# Swap by swap: a nanobody against a DUF3237 domain-containing protein

The target, a DUF3237 domain-containing protein: MKELLLTIDVVCSQGLSVKGGETEVVMVPFTGRAFGEHFSGRIIGPGVDTQKFGLKSGEGTLSARYMLQGTDSEGCPCRIFIENSIHDEAGWHPMLVTDSKVLAEWEHLPLTASVDGTESGVVVRIYSDKEEGK

The starting nanobody, numbered sequentially along its chain: EVQLVESGGGTVQPGGSLRLSCEVSGTNFTILFLGWDRQAPGKQRELVATINNAGYTRYADSVKGRFAISRDKDKNTVYLEMNNLKPEDTAVYYCDVTYYDDDLYEIVESWGQGTQVTVSS

The predicted pose of the binder on its target:
Amino acid sequence: MKELLLTIDVVCSQGLSVKGGETEVVMVPFTGRAFGEHFSGRIIGPGVDTQKFGLKSGEGTLSARYMLQGTDSEGCPCRIFIENSIHDEAGWHPMLVTDSKVLAEWEHLPLTASVDGTESGVVVRIYSDKEEGK
Amino acid sequence: EVQLVESGGGTVQPGGSLRLSCEVSGTNFTILFLGWDRQAPGKQRELVATINNAGYTRYADSVKGRFAISRDKDKNTVYLEMNNLKPEDTAVYYCDVTYYDDDLYEIVESWGQGTQVTVSS
């Protein structure tokens, strides 16, 4: 069963790129606002999506890293670090670290994400993906 | 750099309505998010409503259905229509902006000085 933990409205700004002899790197800075039943906040920092592409192979990796600053459901200020990576067709499996007591169990949940394009960036939804009967 | 001018706060009875506005001015910037935060006495500042540069809106659960955020694209002004106000909505409301600064090549956040909303019971 999936439970929606966070909805993050992400807006990307102008990216920076360099093409070397064998690899192209693109760094896309972004900001955002996060909402959920147990947390709301904003991306501080900003976040960065680092994309690396092999020029001959065409294979690439994407890794978005960002820090949320906000308030948990008990009204306490907290931070949530999120890293969301994709290398191939395996899909999005974010990892997260938080200093919130209320949200501490999130560090140990099996997480998945959906990433849906918008005119200005993406909407990221992070889910816990608990398996039935186990 | 941008400047924020808020208006529209005040005192109302429960069930009443208020409209906050915030004008964002300056040069060489691109707005990414506009929004409203609030801070009640003894509590942390919380995100109330936000609208991004494509017009997508989000709301805290506590205000969903009662508050509406909107934007005047021609004047870089953001509004918060607050309806069916409750005593727990009493707080200082802050306009916030997140923008790309074309001179600094960075994303910047700014907040206004706040406007008081009081719902007396």

All structures and binding changes here are computed predictions, unconfirmed by measurement.

## Y56R

Predicted binding improves after Y56R. In the binder's CDR2 loop, Y56 rests against target T118, whereas R56 only grazes target D9, T118 and V123. A positive charge near the acidic D9 may explain the gain. This mutant becomes the baseline.

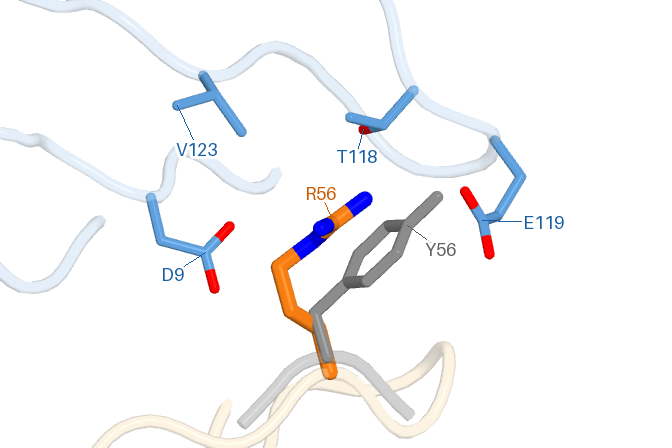
Y56R near target D9, T118, E119 and V123, with the old side chain gray, the new one orange and target residues blue. Each close-up shows one of several predicted models, with close polar atoms joined by dashes; only those that persist from model to model count as bonds in the text.

## F33K+N52D

The prediction places F33K+N52D far below the baseline. Binder F33 covers target D9, V11, T31, G32 and R33, while binder N52 hydrogen-bonds to D9. The mutant cannot be placed reliably. Losing the ring and putting an acid beside D9 could both hurt.

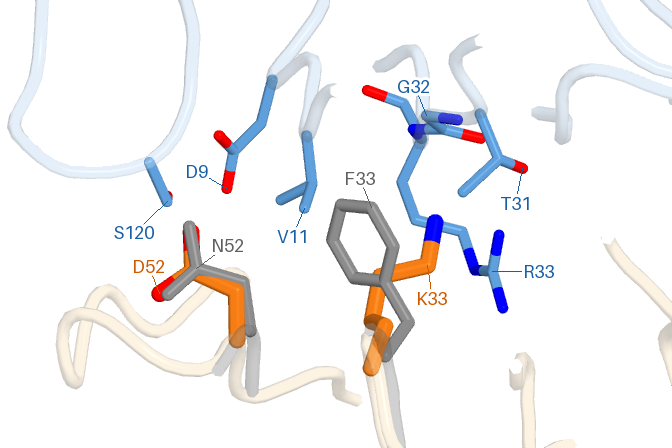
F33K+N52D laid onto the baseline pose, near target D9, V11, T31 and R33.

## N52G+Y100W

Modelled binding worsens with N52G+Y100W. Glycine gives up the hydrogen bond to target D9 and the contact with target V11, while W100 in CDR3 meets target S13 just as tyrosine does. That points toward the glycine, though neither swap is tested alone.

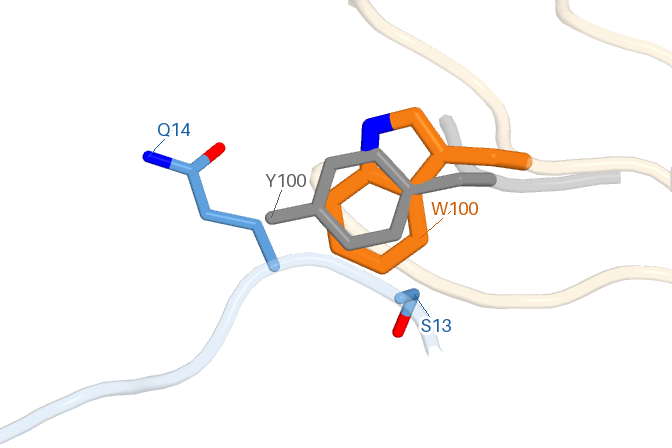
Y100W beside target S13 and Q14.

## A54D+E109D

Predicted affinity increases with A54D+E109D, and both swaps join the baseline. Binder A54 only skims target E119 and S120; D54 lies against both and hydrogen-bonds to the serine's side chain and backbone. Those bonds may outweigh repulsion from E119. Binder position 109 stays in light contact with target R42 and I43.

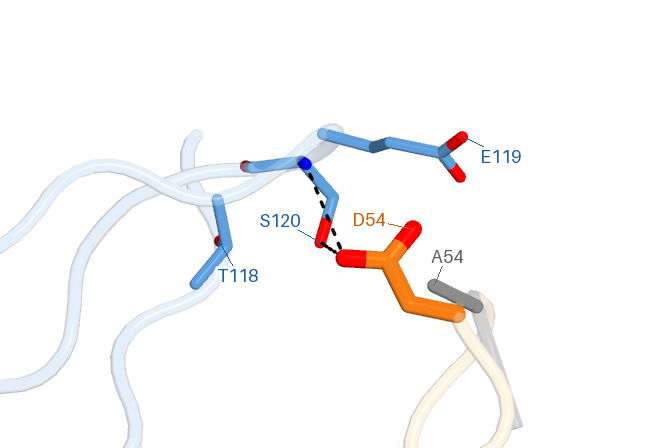
A54D beside target T118, E119 and S120.

## Y59D+D96E

Y59D+D96E is expected to be a weaker binder than the baseline. Either acid at binder position 96 forms salt bridges with target R33 and R42, and either residue at 59 just brushes target F35. The contacts do not explain the loss.

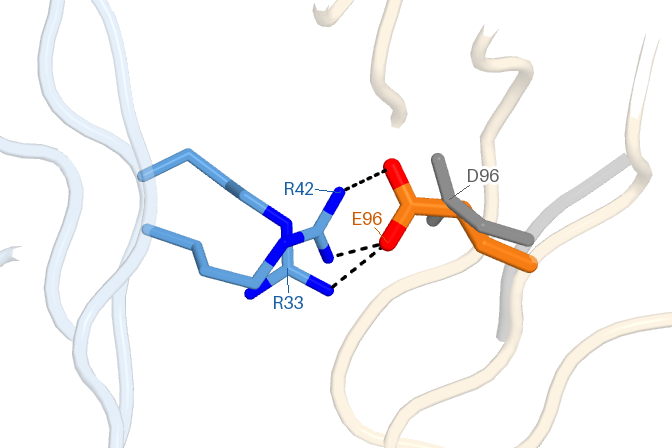
D96E with target R33 and R42.

## D54N+T98V

Computed binding deteriorates after D54N+T98V. Binder N54 loses the hydrogen bonds to target S120. Valine resembles threonine in shape but lacks its hydroxyl, and position 98 loses its hydrogen bond to target R33. Either loss could matter, and a new salt bridge from binder D109 to R33 does not rescue the mutant.

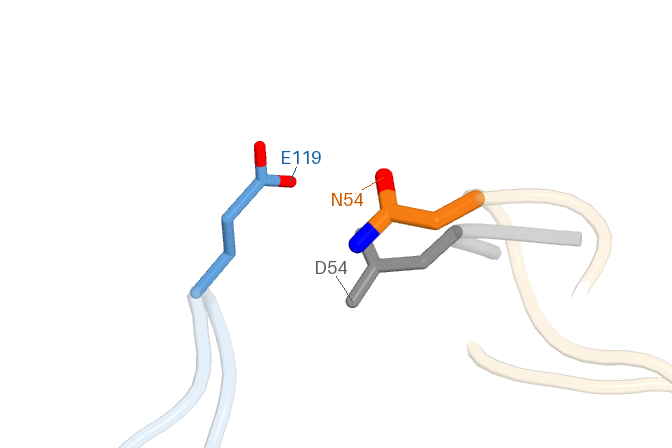
D54N near target E119, with the old binder laid onto the new pose.

## N53D+Y105D

The prediction puts N53D+Y105D above the baseline, so both swaps carry forward. Binder position 53 loses its hydrogen bond to target S120, and neither new aspartate keeps a steady hold on the target.

The gains appear in the binder's framework: E46 meets target T71, while L47 lies against target R42 and makes a backbone hydrogen bond to target S40. The nanobody may be settling into a better seat, although the contacts do not show which swap is responsible.

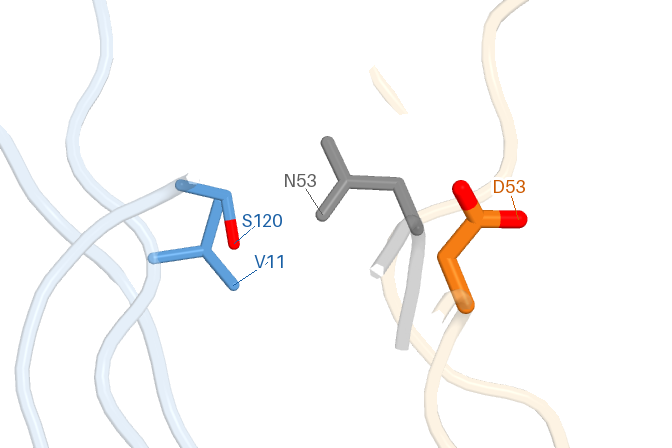
N53D near target V11 and S120.

## T50M+D109N

Predicted binding worsens sharply with T50M+D109N. Methionine keeps T50's packing against target R33 and F35 and reaches target D9, but drops the hydrogen bond to R33. D109N removes a negative charge near target R42. Both changes plausibly weaken the match to these arginines, and the framework also loses its contacts with target T71 and S40.

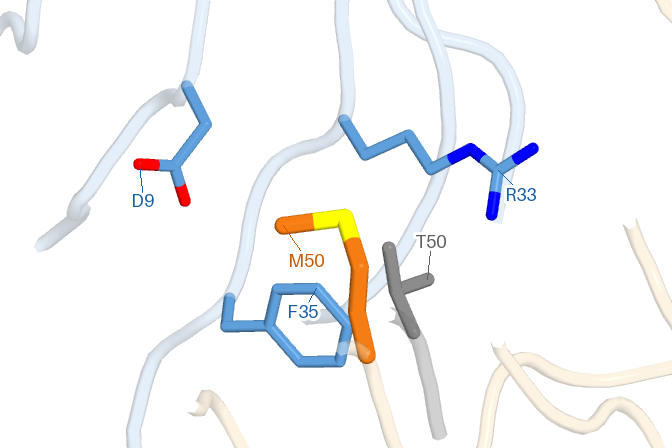
T50M among target D9, R33 and F35.

## R58S+T98I

Modelled affinity falls steeply with R58S+T98I. Binder R58 forms a salt bridge with target D9, whereas serine retains only the contact with target F35. Isoleucine at 98 presses against target T31 and R33 but loses the hydrogen bond to R33. Two polar links vanish together, so their costs cannot be separated.

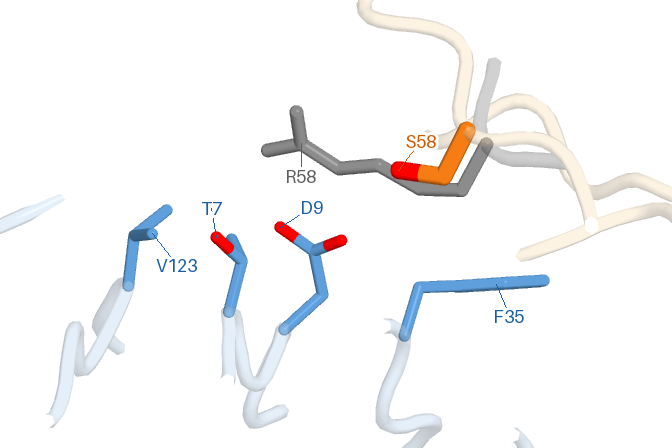
R58S near target T7, D9, F35 and V123.

## R58W+T98Q

R58W+T98Q is predicted to be a much weaker binder. Tryptophan spreads over target T7, D9 and F35, replacing the D9 salt bridge with a hydrogen bond. Glutamine at 98 bonds to target T31 instead of R33. The framework loses contacts with target T71, S40 and R42, suggesting that the new local contacts come at the expense of overall fit.

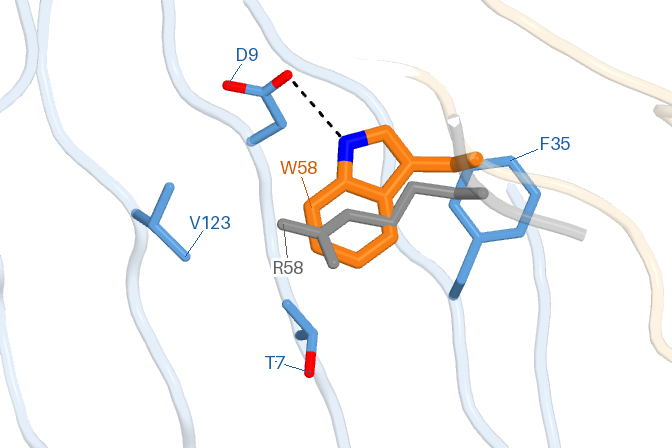
R58W near target T7, D9, F35 and V123.

## R58M+D102L

Computed binding remains comparable after R58M+D102L, and the baseline stays. Methionine gives up the salt bridge but lies along target T7, D9, R33 and F35. Binder position 102 has no lasting contact either way. The charge at 58 thus seems dispensable, which casts suspicion on the T98 swaps in the previous two mutants.

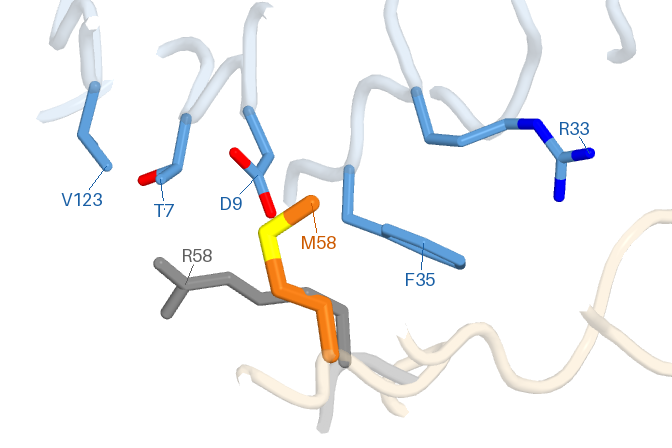
R58M among target T7, D9, R33 and F35.

## N52S

The prediction places N52S level with the baseline, and the swap is not kept. By now binder N52 only grazes target D9, so there is probably little to lose when the shorter serine lets go.

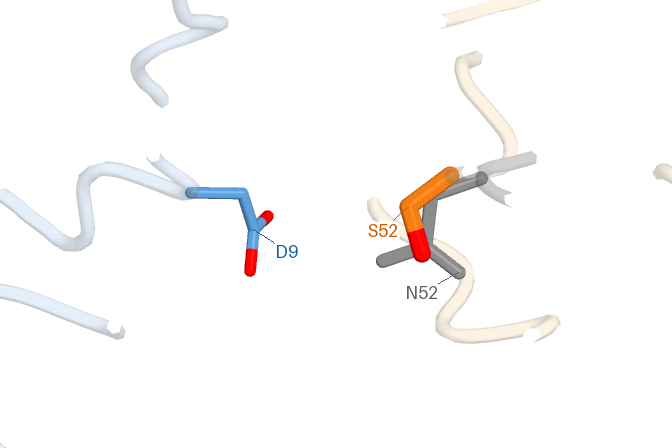
N52S near target D9.

## Y100L

Modelled binding holds with Y100L. Binder Y100 touches target S13 in the starting design, but here neither it nor leucine makes a steady contact, which would explain the tolerance. The baseline keeps tyrosine.

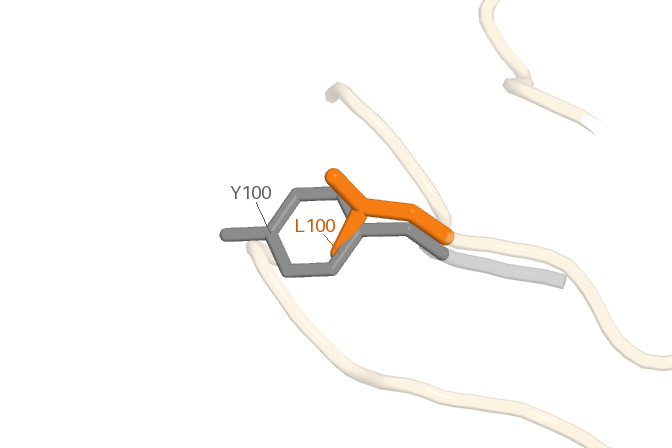
Y100L, with no target residue close enough to draw.

## N52S+V108L

Predicted affinity is maintained with N52S+V108L, leaving the baseline unchanged. Serine again gives up a faint contact with target D9, and neither valine nor leucine at binder position 108 engages the target steadily.

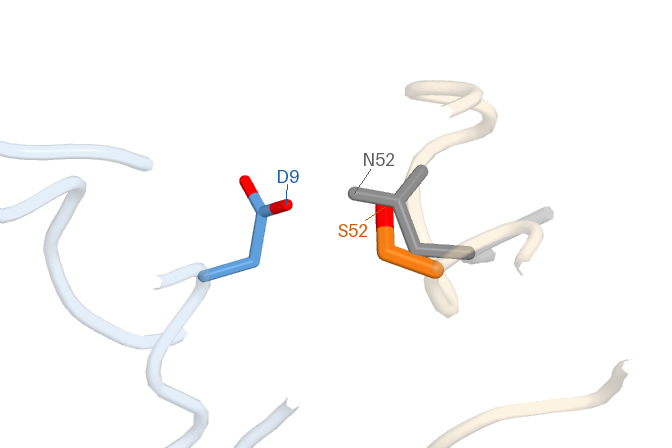
The N52S swap of this pair, near target D9.

## V97Q+T98L

V97Q+T98L is expected to bind more weakly than the baseline. Binder position 97 skims target R33 before and after. Leucine at 98 trades the hydrogen bond to R33 for packing against it and target T31, and binder T50 loses its own bond to R33. Nonpolar contact seems a poor substitute here.

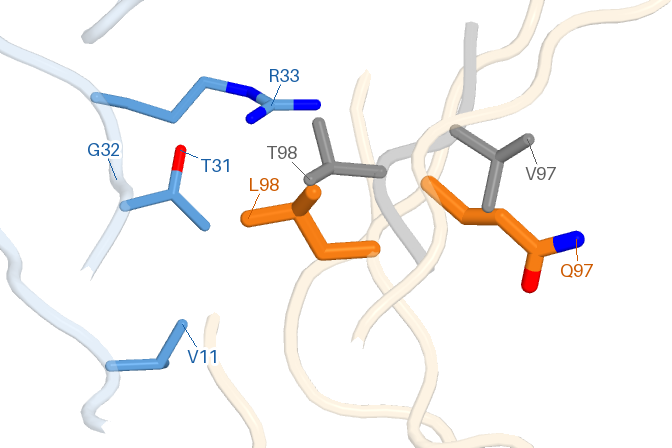
V97Q+T98L near target V11, T31, G32 and R33.

## T50Y+N52K

Predicted binding deteriorates after T50Y+N52K. Tyrosine hydrogen-bonds to target D9 instead of R33, while lysine leans on D9 and bonds to target S120. Meanwhile binder R56 loses the salt bridge it makes with D9 in the baseline. The larger side chains may be displacing better interactions than they supply.

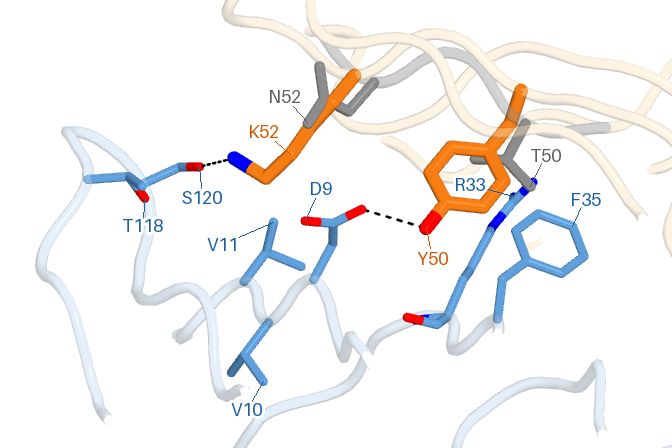
T50Y+N52K near target D9, R33, F35 and S120.

## D96G+V97P

The prediction puts D96G+V97P far below the baseline, with no dependable docking position. Glycine removes the acid that bridges target R33 and R42. Binder V97 hardly touches the target, but proline there could distort the backbone at the base of CDR3.

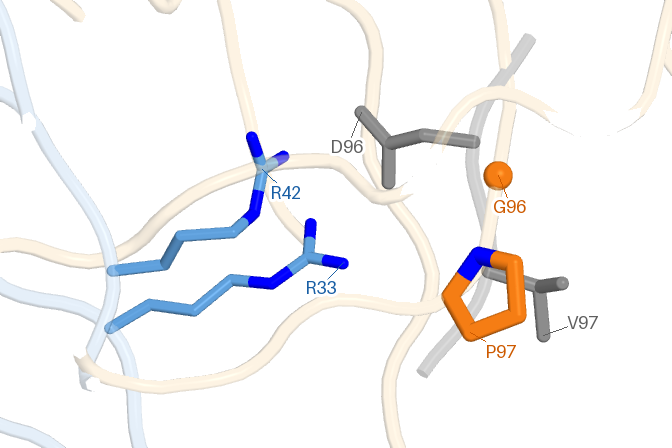
D96G+V97P laid onto the baseline pose, near target R33 and R42.

## T98D

Computed binding worsens with T98D. Aspartate replaces threonine's hydrogen bond to target R33 with a salt bridge and also bonds to target T31. Yet the framework loses contacts with target T71, S40 and R42. This lone swap suggests that threonine suits the seating of the whole nanobody better than an attractive charge pair does.

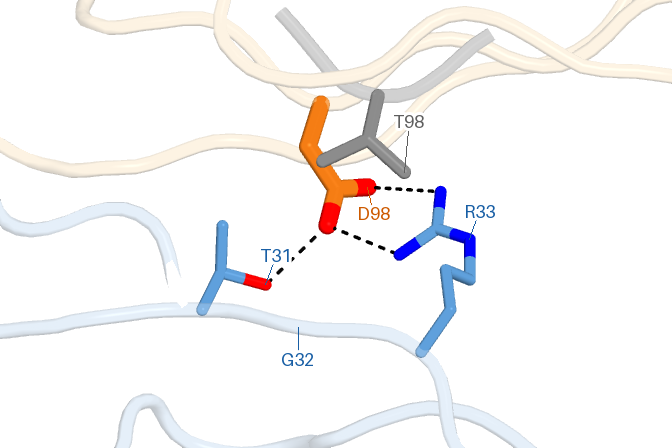
T98D beside target T31, G32 and R33.

## The resulting design

The best design carries Y56R+A54D+E109D+N53D+Y105D. It is predicted to bind far better than the start, and its interface is modelled with confidence.

Its sequence: EVQLVESGGGTVQPGGSLRLSCEVSGTNFTILFLGWDRQAPGKQRELVATINDDGRTRYADSVKGRFAISRDKDKNTVYLEMNNLKPEDTAVYYCDVTYYDDDLDEIVDSWGQGTQVTVSS

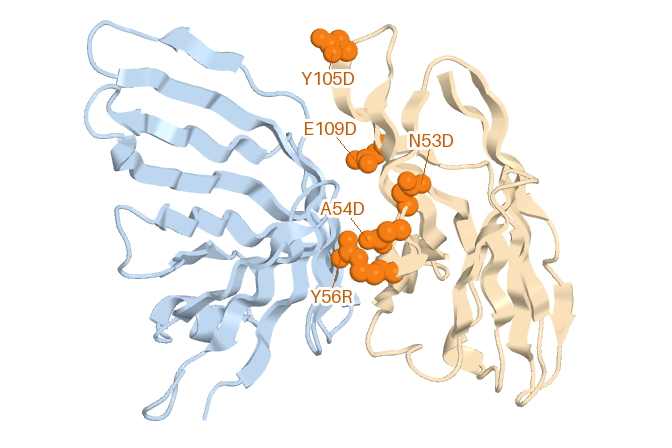
The final complex, with the target pale blue, the binder pale orange and the side chains that differ from the start as orange spheres.

## What this target wants

The predictions favor a binder built around target R33 and R42. Binder D96 pairs with both arginines, D37 adds a salt bridge to R42, and the small, hydroxyl-bearing T50 and T98 hydrogen-bond to R33. Around these, the binder's aromatic F33 covers target D9, V11, G32 and R33, while its hydrophobic L47 lies across target F35 and both arginines.

Near target D9, the predictions favor arginine over tyrosine at binder position 56, the only gain traced to a single swap. Position 58 appears to accept arginine or methionine. Aspartates at binder positions 53, 54, 105 and 109 arrive in favorable pairs, so their individual worth is unknown. Serine at 52 and leucine at 100, 102 or 108 appear tolerated.

The predictions argue against replacing binder T98, since every mutant that does so fares worse. They also caution against lysine at 33, bulk at 50 and changes to D96, though that evidence comes from paired swaps. Finally, a new local bond is a poor guide when the framework loses its contacts with target S40, R42 and T71 at the same time.